Q: What surface of the target does the binder cover?

A: The target is a toxin from Actinomycetota, or possibly one domain of it. The binder, a 91-residue helical miniprotein, covers a patch of largely nonpolar side chains on the target's strands, bordered by loops and a short arginine-rich helix. The structures and binding effects described here are all computed predictions, not measurements, and they may be mistaken.

Q: These are the sequences at the outset.

Target: MLERITVHPRITRRHPDIQAADVEPAWRSAIAVRRRNYDPPEYYAAAGADSHGRLLEMVGVELDDGSLLIFHAMRLTDKMAQELQVRREST

Starting binder: SMKEKELLKVVKELAATLQKVEDAETVAERKALRKEVYALLGQAEALLKALEPTMEKKLWKKYRNGVGLIRIMTDVDEGEDEEIEKAAAAQ

Modelled complex:
Amino acid sequence: MLERITVHPRITRRHPDIQAADVEPAWRSAIAVRRRNYDPPEYYAAAGADSHGRLLEMVGVELDDGSLLIFHAMRLTDKMAQELQVRREST
Amino acid sequence: SMKEKELLKVVKELAATLQKVEDAETVAERKALRKEVYALLGQAEALLKALEPTMEKKLWKKYRNGVGLIRIMTDVDEGEDEEIEKAAAAQ
């Protein structure tokens, strides 16, 4: 997981409590990743904890230059947790 | 070629429509605009299929990947709006 990551600014616009600095580390340390397609452009759903202890759901797509664009991130929903087979911790 | 010019026109219309989706304030507005986005995506994909035998391969892959990225992001956004509607209806 050494690929170059770009975090799309729309994430913070839509979710002001989530910054790019929260997203990239959550992706790099993801506890679950699932590839959603096999034909280019390839894309993935993932779940990972940020430095605040929040479990984030994320979607990223491989760009032509080999980098990953994360364009979706928010607090993990039940639907995505089920897809990724991740147990949500209640607080 | 004529089909290449047509593809460029469709891609420009797609970009303009996507900007309208981004500017929209309600789920209902976004859903209505996404009907046009999906129609334009279908047109672009059909043109790309028709152009594959004759279009320069590097340029063709660039358009295929760009159109694919738009479809991926649109699908994720449609799913997010569907969840918003389900949450509102459950009240």
């Amino acid at each position: 997981m050494l690929e170059r990551i770009t975090v799309h600014p729309r994430i913070t616009r839509r979710h002001p409590d989530i910054q790019a600095a929260d997203v990239e580390p959550a992706w790099r340390s993801a506890i679950a990743v699932r590839r959603r397609n096999y034909d280019p452009p390839e894309y993935y759903a993932a779940a990972g904890a940020d430095s605040h202890g929040r479990l984030l759901e994320m979607v990223g797509v491989e760009l032509d230059d080999g980098s990953l664009l994360i364009f979706h991130a928010m607090r993990l929903t039940d639907k995505m947790a089920q897809e990724l087979q991740v147990r949500r911790e209640s607080t | 070629s004529m089909k290449e010019k047509e593809l460029l026109k469709v891609v420009k219309e797609l970009a303009a429509t996507l900007q309208k989706v981004e500017d929209a304030e309600t789920v209902a507005e976004r859903k209505a605009l996404r009907k046009e986005v999906y129609a334009l995506l279908g047109q672009a994909e059909a043109l790309l299929k028709a152009l594959e035998p004759t279009m320069e391969k590097k340029l063709w892959k660039k358009y295929r990947n760009g159109v694919g990225l738009i479809r991926i992001m649109t699908d994720v956004d449609e799913g997010e709006d569907e969840e918003i509607e389900k949450a509102a209806a459950a009240q």

How do they meet?

A: Mostly through the binder's third helix. Its Leu69, Ile72, Met73 and Val76 lie against the nonpolar patch, which includes the target's Tyr43, Val59, Val61 and Phe71. Binder Asn65 hydrogen-bonds to target Asp64, and binder Asp77 forms salt bridges with target Arg10 and Arg14. From the binder's first helix, Glu22 pairs with target Arg13 and Arg14.

Q: Each step modifies the best design so far and is compared with it. What does the first replacement, binder Glu22 to Asp, do?

A: By the model, the design is about as likely to bind as before. Aspartate keeps the negative charge but is shorter, so the salt bridges to target Arg13 and Arg14 give way to a faint touch on Arg13. Those bridges seem to contribute little. The starting design stays the best so far.

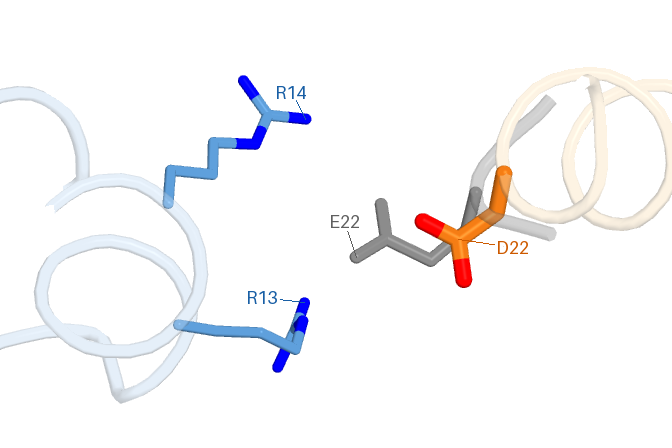
Binder Glu22 to Asp beside target Arg13 and Arg14, with the old side chain in gray, the new one in orange and target residues in blue. Throughout, dashed lines are the polar contacts of just the one model drawn; the description keeps to bonds found in a majority of the models.

Q: What about binder Val76 to Ala?

A: The model makes this design less likely to bind. Valine rests on target Val59, Phe71 and His72, while alanine no longer reaches Val59. Binder Ile72 also loses touch with target Pro41. The smaller side chain probably leaves this spot underfilled, so valine stays.

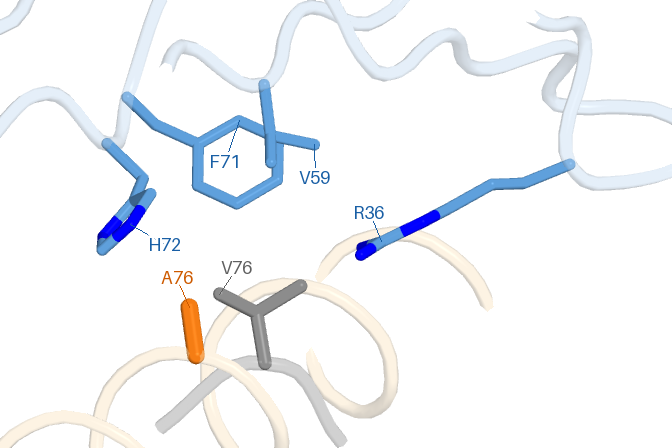
Binder Val76 to Ala, with target Arg36, Val59, Phe71 and His72.

Q: And binder Met73 to Lys?

A: Binding becomes less likely, by the model. Methionine lies against target Phe71 and Arg10. Lysine keeps the Phe71 contact but brings a positive charge close to the arginine. Both repulsion and the cost of putting a charge against a nonpolar surface could matter. Methionine is retained.

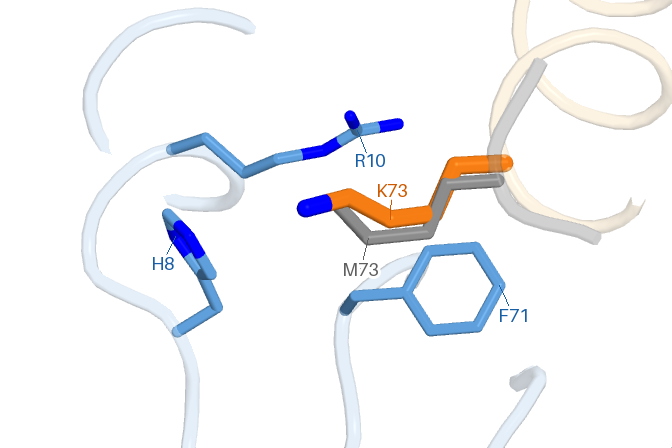
Binder Met73 to Lys, with target His8, Arg10 and Phe71.

Q: What happens with binder Glu22 to Lys?

A: The predicted chance of binding hardly moves. The salt bridges disappear, and lysine sits near the like-charged target Arg13. A new bridge from binder Glu82 to target Lys79 might compensate, but together with the aspartate result, this suggests that position 22 is tolerant. The best design so far keeps its glutamate.

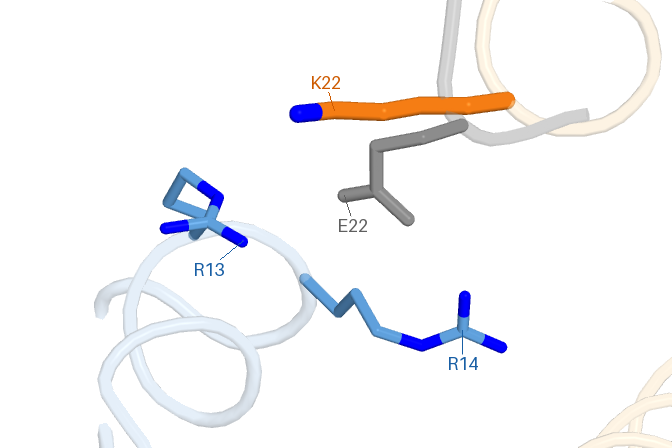
Binder Glu22 to Lys, with target Arg13 and Arg14.

Q: How does binder Met73 to Gln fare?

A: It is less likely to bind, by the model, and is set aside. Glutamine still touches target Phe71 but loses methionine's contact with Arg10. Since glutamine is uncharged, repulsion cannot be the whole story at this position. A polar tip seems to suit it less well than methionine's greasy one.

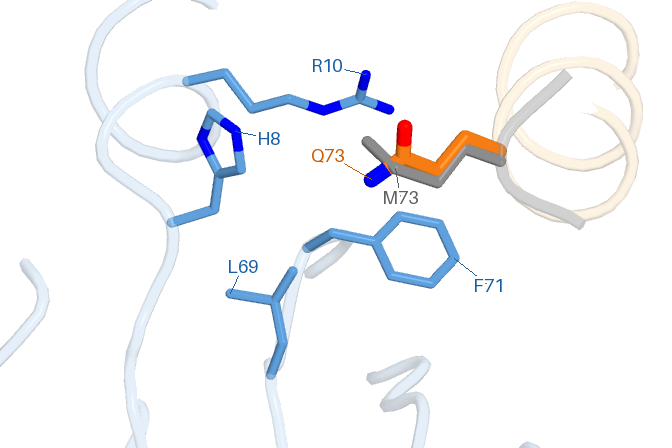
Binder Met73 to Gln, with target His8, Arg10, Leu69 and Phe71.

Q: What follows from binder Leu69 to Asp?

A: The design is far less likely to bind, by the model. Leucine sits on target Val61, whereas with aspartate the binder has no reliably predicted placement, so there are no new contacts to read. Stripping water from a short, charged side chain to press it against valine is costly, which may explain the drop. Leucine stays.

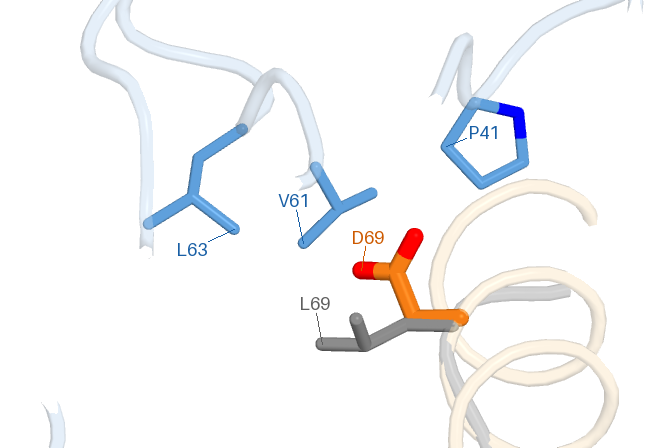
Binder Leu69 to Asp, overlaid on the earlier design's pose, with target Pro41, Val61 and Leu63.

Q: And binder Met73 to Arg?

A: The model rates it less likely to bind. Arginine keeps methionine's contacts with target Arg10 and Phe71, but it also puts a positive charge beside Arg10. Reaching the same neighbors is apparently not enough when the side chain is strongly polar. It is not carried forward.

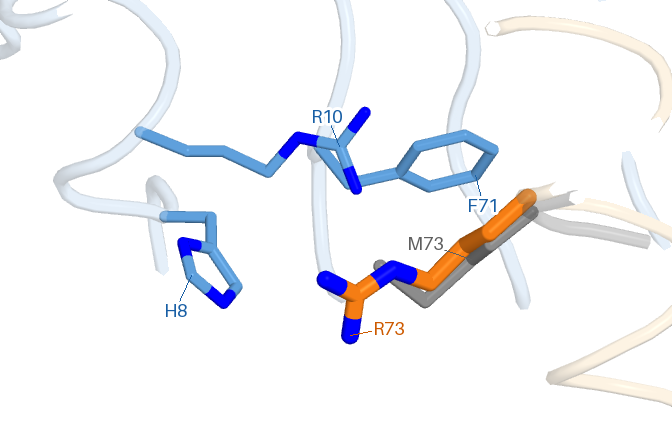
Binder Met73 to Arg, with target His8, Arg10 and Phe71.

Q: What does binder Met73 to Phe do?

A: By the model, it is roughly as likely to bind as the best design so far. The ring keeps the contacts with target Arg10 and Phe71 and also reaches the target's His8 and Leu69. Taken with lysine, glutamine and arginine, this suggests that nonpolar character matters more here than exact shape. The extra reach brings no clear gain, so methionine remains.

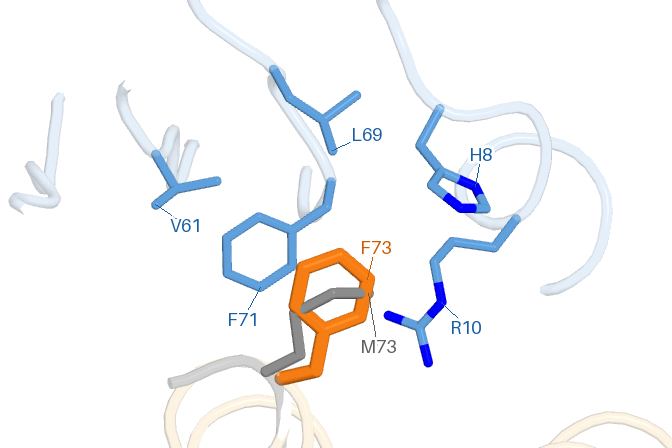
Binder Met73 to Phe, with target His8, Arg10, Val61, Leu69 and Phe71.

Q: What about binder Ile72 to Trp?

A: This design is less likely to bind, by the model. Tryptophan touches target Pro41, Tyr43 and Phe71, as isoleucine does, and adds Val61. Elsewhere, binder Asn65 stops nestling against target Asp64, and binder Arg34 comes near the like-charged target Arg14. The bulky ring may be shifting how the binder sits. Isoleucine is kept.

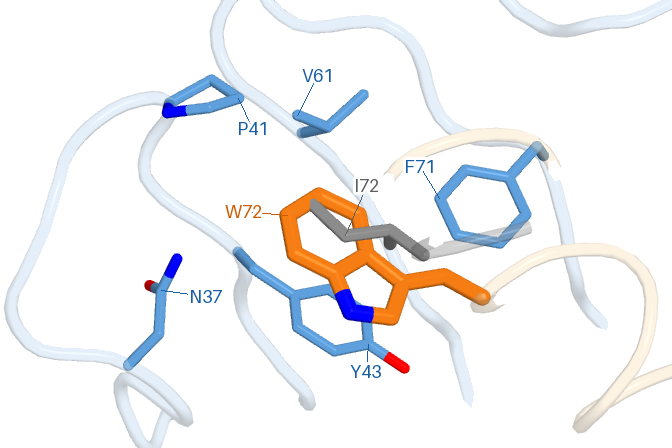
Binder Ile72 to Trp, with target Asn37, Pro41, Tyr43, Val61 and Phe71.

Q: How does binder Leu69 to Glu compare?

A: Its modelled chance of binding is lower, though the drop is smaller than with aspartate. Leucine's firm contact with target Val61 becomes a light brush against Pro41, Val61, Glu62 and Leu63. Glutamate's extra length may let its charge escape toward water, but neither acid seems to replace leucine's nonpolar packing. Leucine stays again.

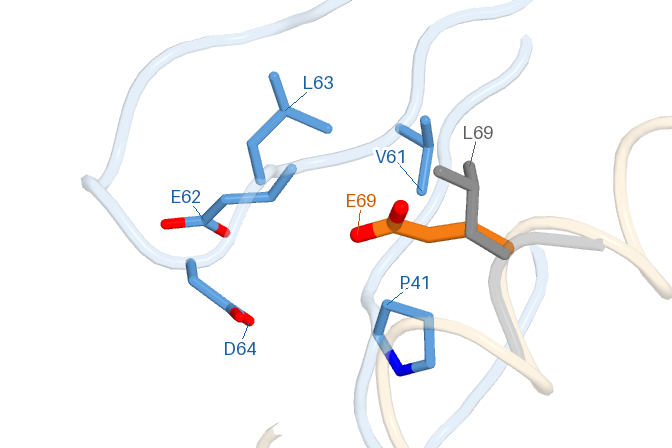
Binder Leu69 to Glu, with target Pro41, Val61, Glu62, Leu63 and Asp64.

Q: What happens with binder Glu83 to Tyr?

A: The design is more likely to bind, by the model. Glutamate, farther along the third helix, only grazes target Lys79. Tyrosine instead settles against target Met74 and Thr77. Its broad ring probably extends the packed surface, while its hydroxyl can still face water. This becomes the best design so far, and Tyr83 is carried forward.

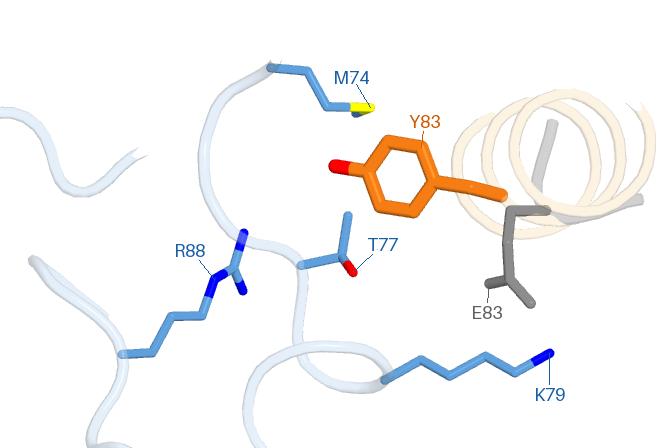
Binder Glu83 to Tyr, with target Met74, Thr77, Lys79 and Arg88.

Q: And binder Ile72 to Leu?

A: Binding is less likely, by the model, than for the Tyr83 design. Leucine meets the same target residues as isoleucine: Pro41, Tyr43 and Phe71. However, binder Asn65 loses its hydrogen bond and packing with target Asp64, and binder Val76 loses target Val59. The two side chains are equal in size but branch differently, so shape seems to matter here, as tryptophan also suggests. Isoleucine remains.

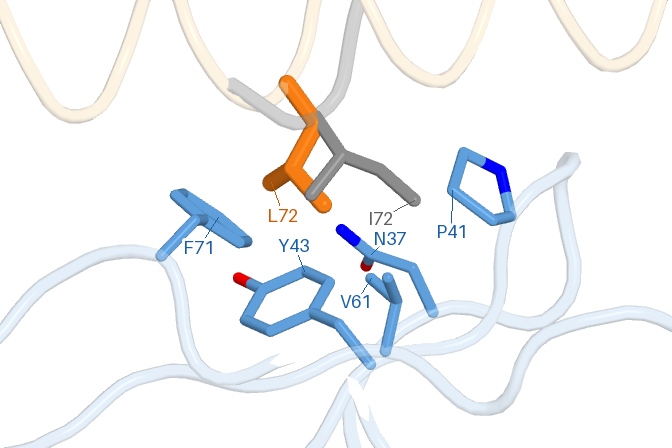
Binder Ile72 to Leu, with target Asn37, Pro41, Tyr43, Val61 and Phe71.

Q: What does binder Val76 to Leu do?

A: By the model, it leaves the design far less likely to bind. Leucine touches target Val59, Phe71 and His72 just as valine does, and binder Asn65 loosens against target Asp64. These contacts do not explain so large a drop. Since alanine also does worse, the space may fit valine closely, with leucine crowding it. Valine is retained.

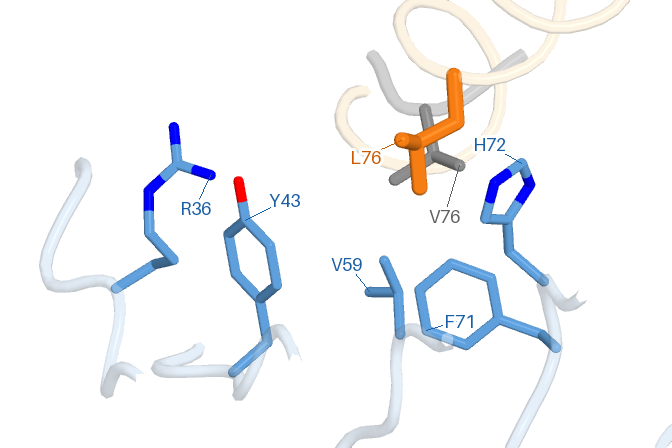
Binder Val76 to Leu, with target Arg36, Tyr43, Val59, Phe71 and His72.

Q: What about binder Leu18 to Tyr?

A: The model finds this design more likely to bind. Leucine, in the first helix, has no lasting contact with the target, and tyrosine only skims target Arg10. Around it, binder Glu80 gains a salt bridge to that arginine, and binder Met73 moves from Arg10 to target His8.

Other changes look less helpful. Binder Glu80 leaves target Met74, binder Val76 leaves target Val59, and binder Arg30 approaches the like-charged target Arg14. The benefit may be indirect, through rearrangement around Arg10, but the contacts do not settle it. Tyr18 joins Tyr83 in the best design so far.

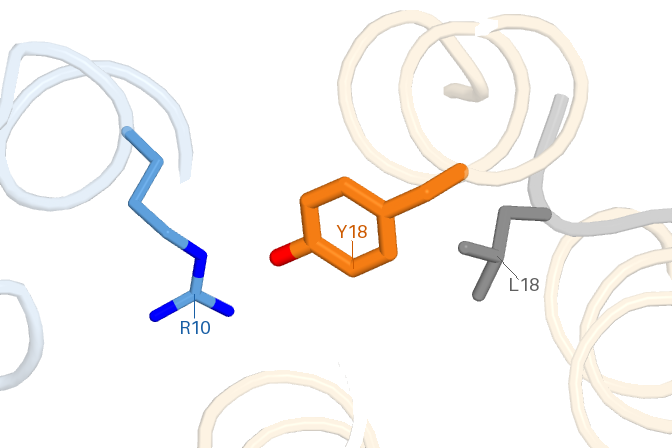
Binder Leu18 to Tyr, with target Arg10.

Q: How does binder Lys58 to Glu fare?

A: It is about equally likely to bind, by the model. Neither side chain, early in the third helix, makes a persistent contact with the target, which probably explains why reversing the charge matters so little. Lysine stays.

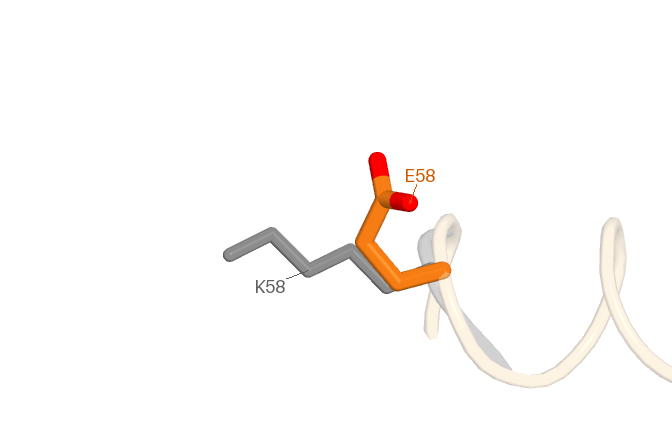
Binder Lys58 to Glu, with no target residue near enough to be drawn.

Q: And binder Leu8 to Lys?

A: The modelled likelihood of binding is essentially unchanged. This first-helix position stays clear of the target with either side chain. Binder Val76 regains target Val59 without evident benefit, and the replacement is not kept.

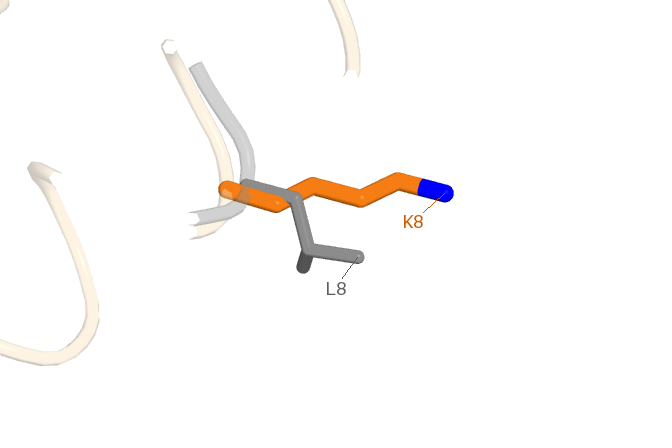
Binder Leu8 to Lys, with no target residue near enough to be drawn.

Q: Which design comes out best overall?

A: The one carrying Glu83 to Tyr and Leu18 to Tyr. By the model, it is more likely to bind than the starting design, and its interface is predicted with confidence.

Final binder: SMKEKELLKVVKELAATYQKVEDAETVAERKALRKEVYALLGQAEALLKALEPTMEKKLWKKYRNGVGLIRIMTDVDEGEDEYIEKAAAAQ

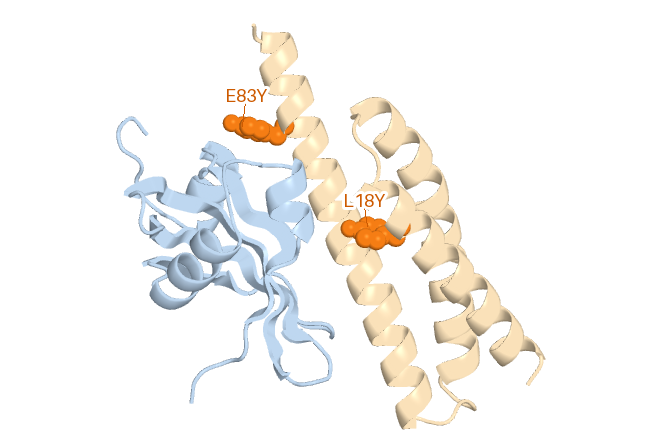
The whole final complex, with the target in pale blue, the binder in pale orange and the side chains that differ from the start as orange spheres.

Q: What does this target want from a binder?

A: The predictions favor a closely fitted nonpolar stripe along the binder's third helix. That means leucine at 69 against target Val61, isoleucine at 72 against target Pro41, Tyr43 and Phe71, and valine at 76 against target Phe71 and His72. Position 73, also on target Phe71, takes methionine or phenylalanine. Tyrosine is favored at 83, over target Met74 and Thr77, and at 18, near target Arg10.

In the final model, binder Asp77 and Glu80 pair with target Arg10 and Arg14, and binder Asn65 hydrogen-bonds to target Asp64, though no step tests those binder positions directly. Binder positions 8, 22 and 58 tolerate the replacements tried.

The predictions argue against acids at binder position 69, polar or positive side chains at 73, and changes of size or branching at 72 and 76. Aspartate at 69 and leucine at 76 are the costliest.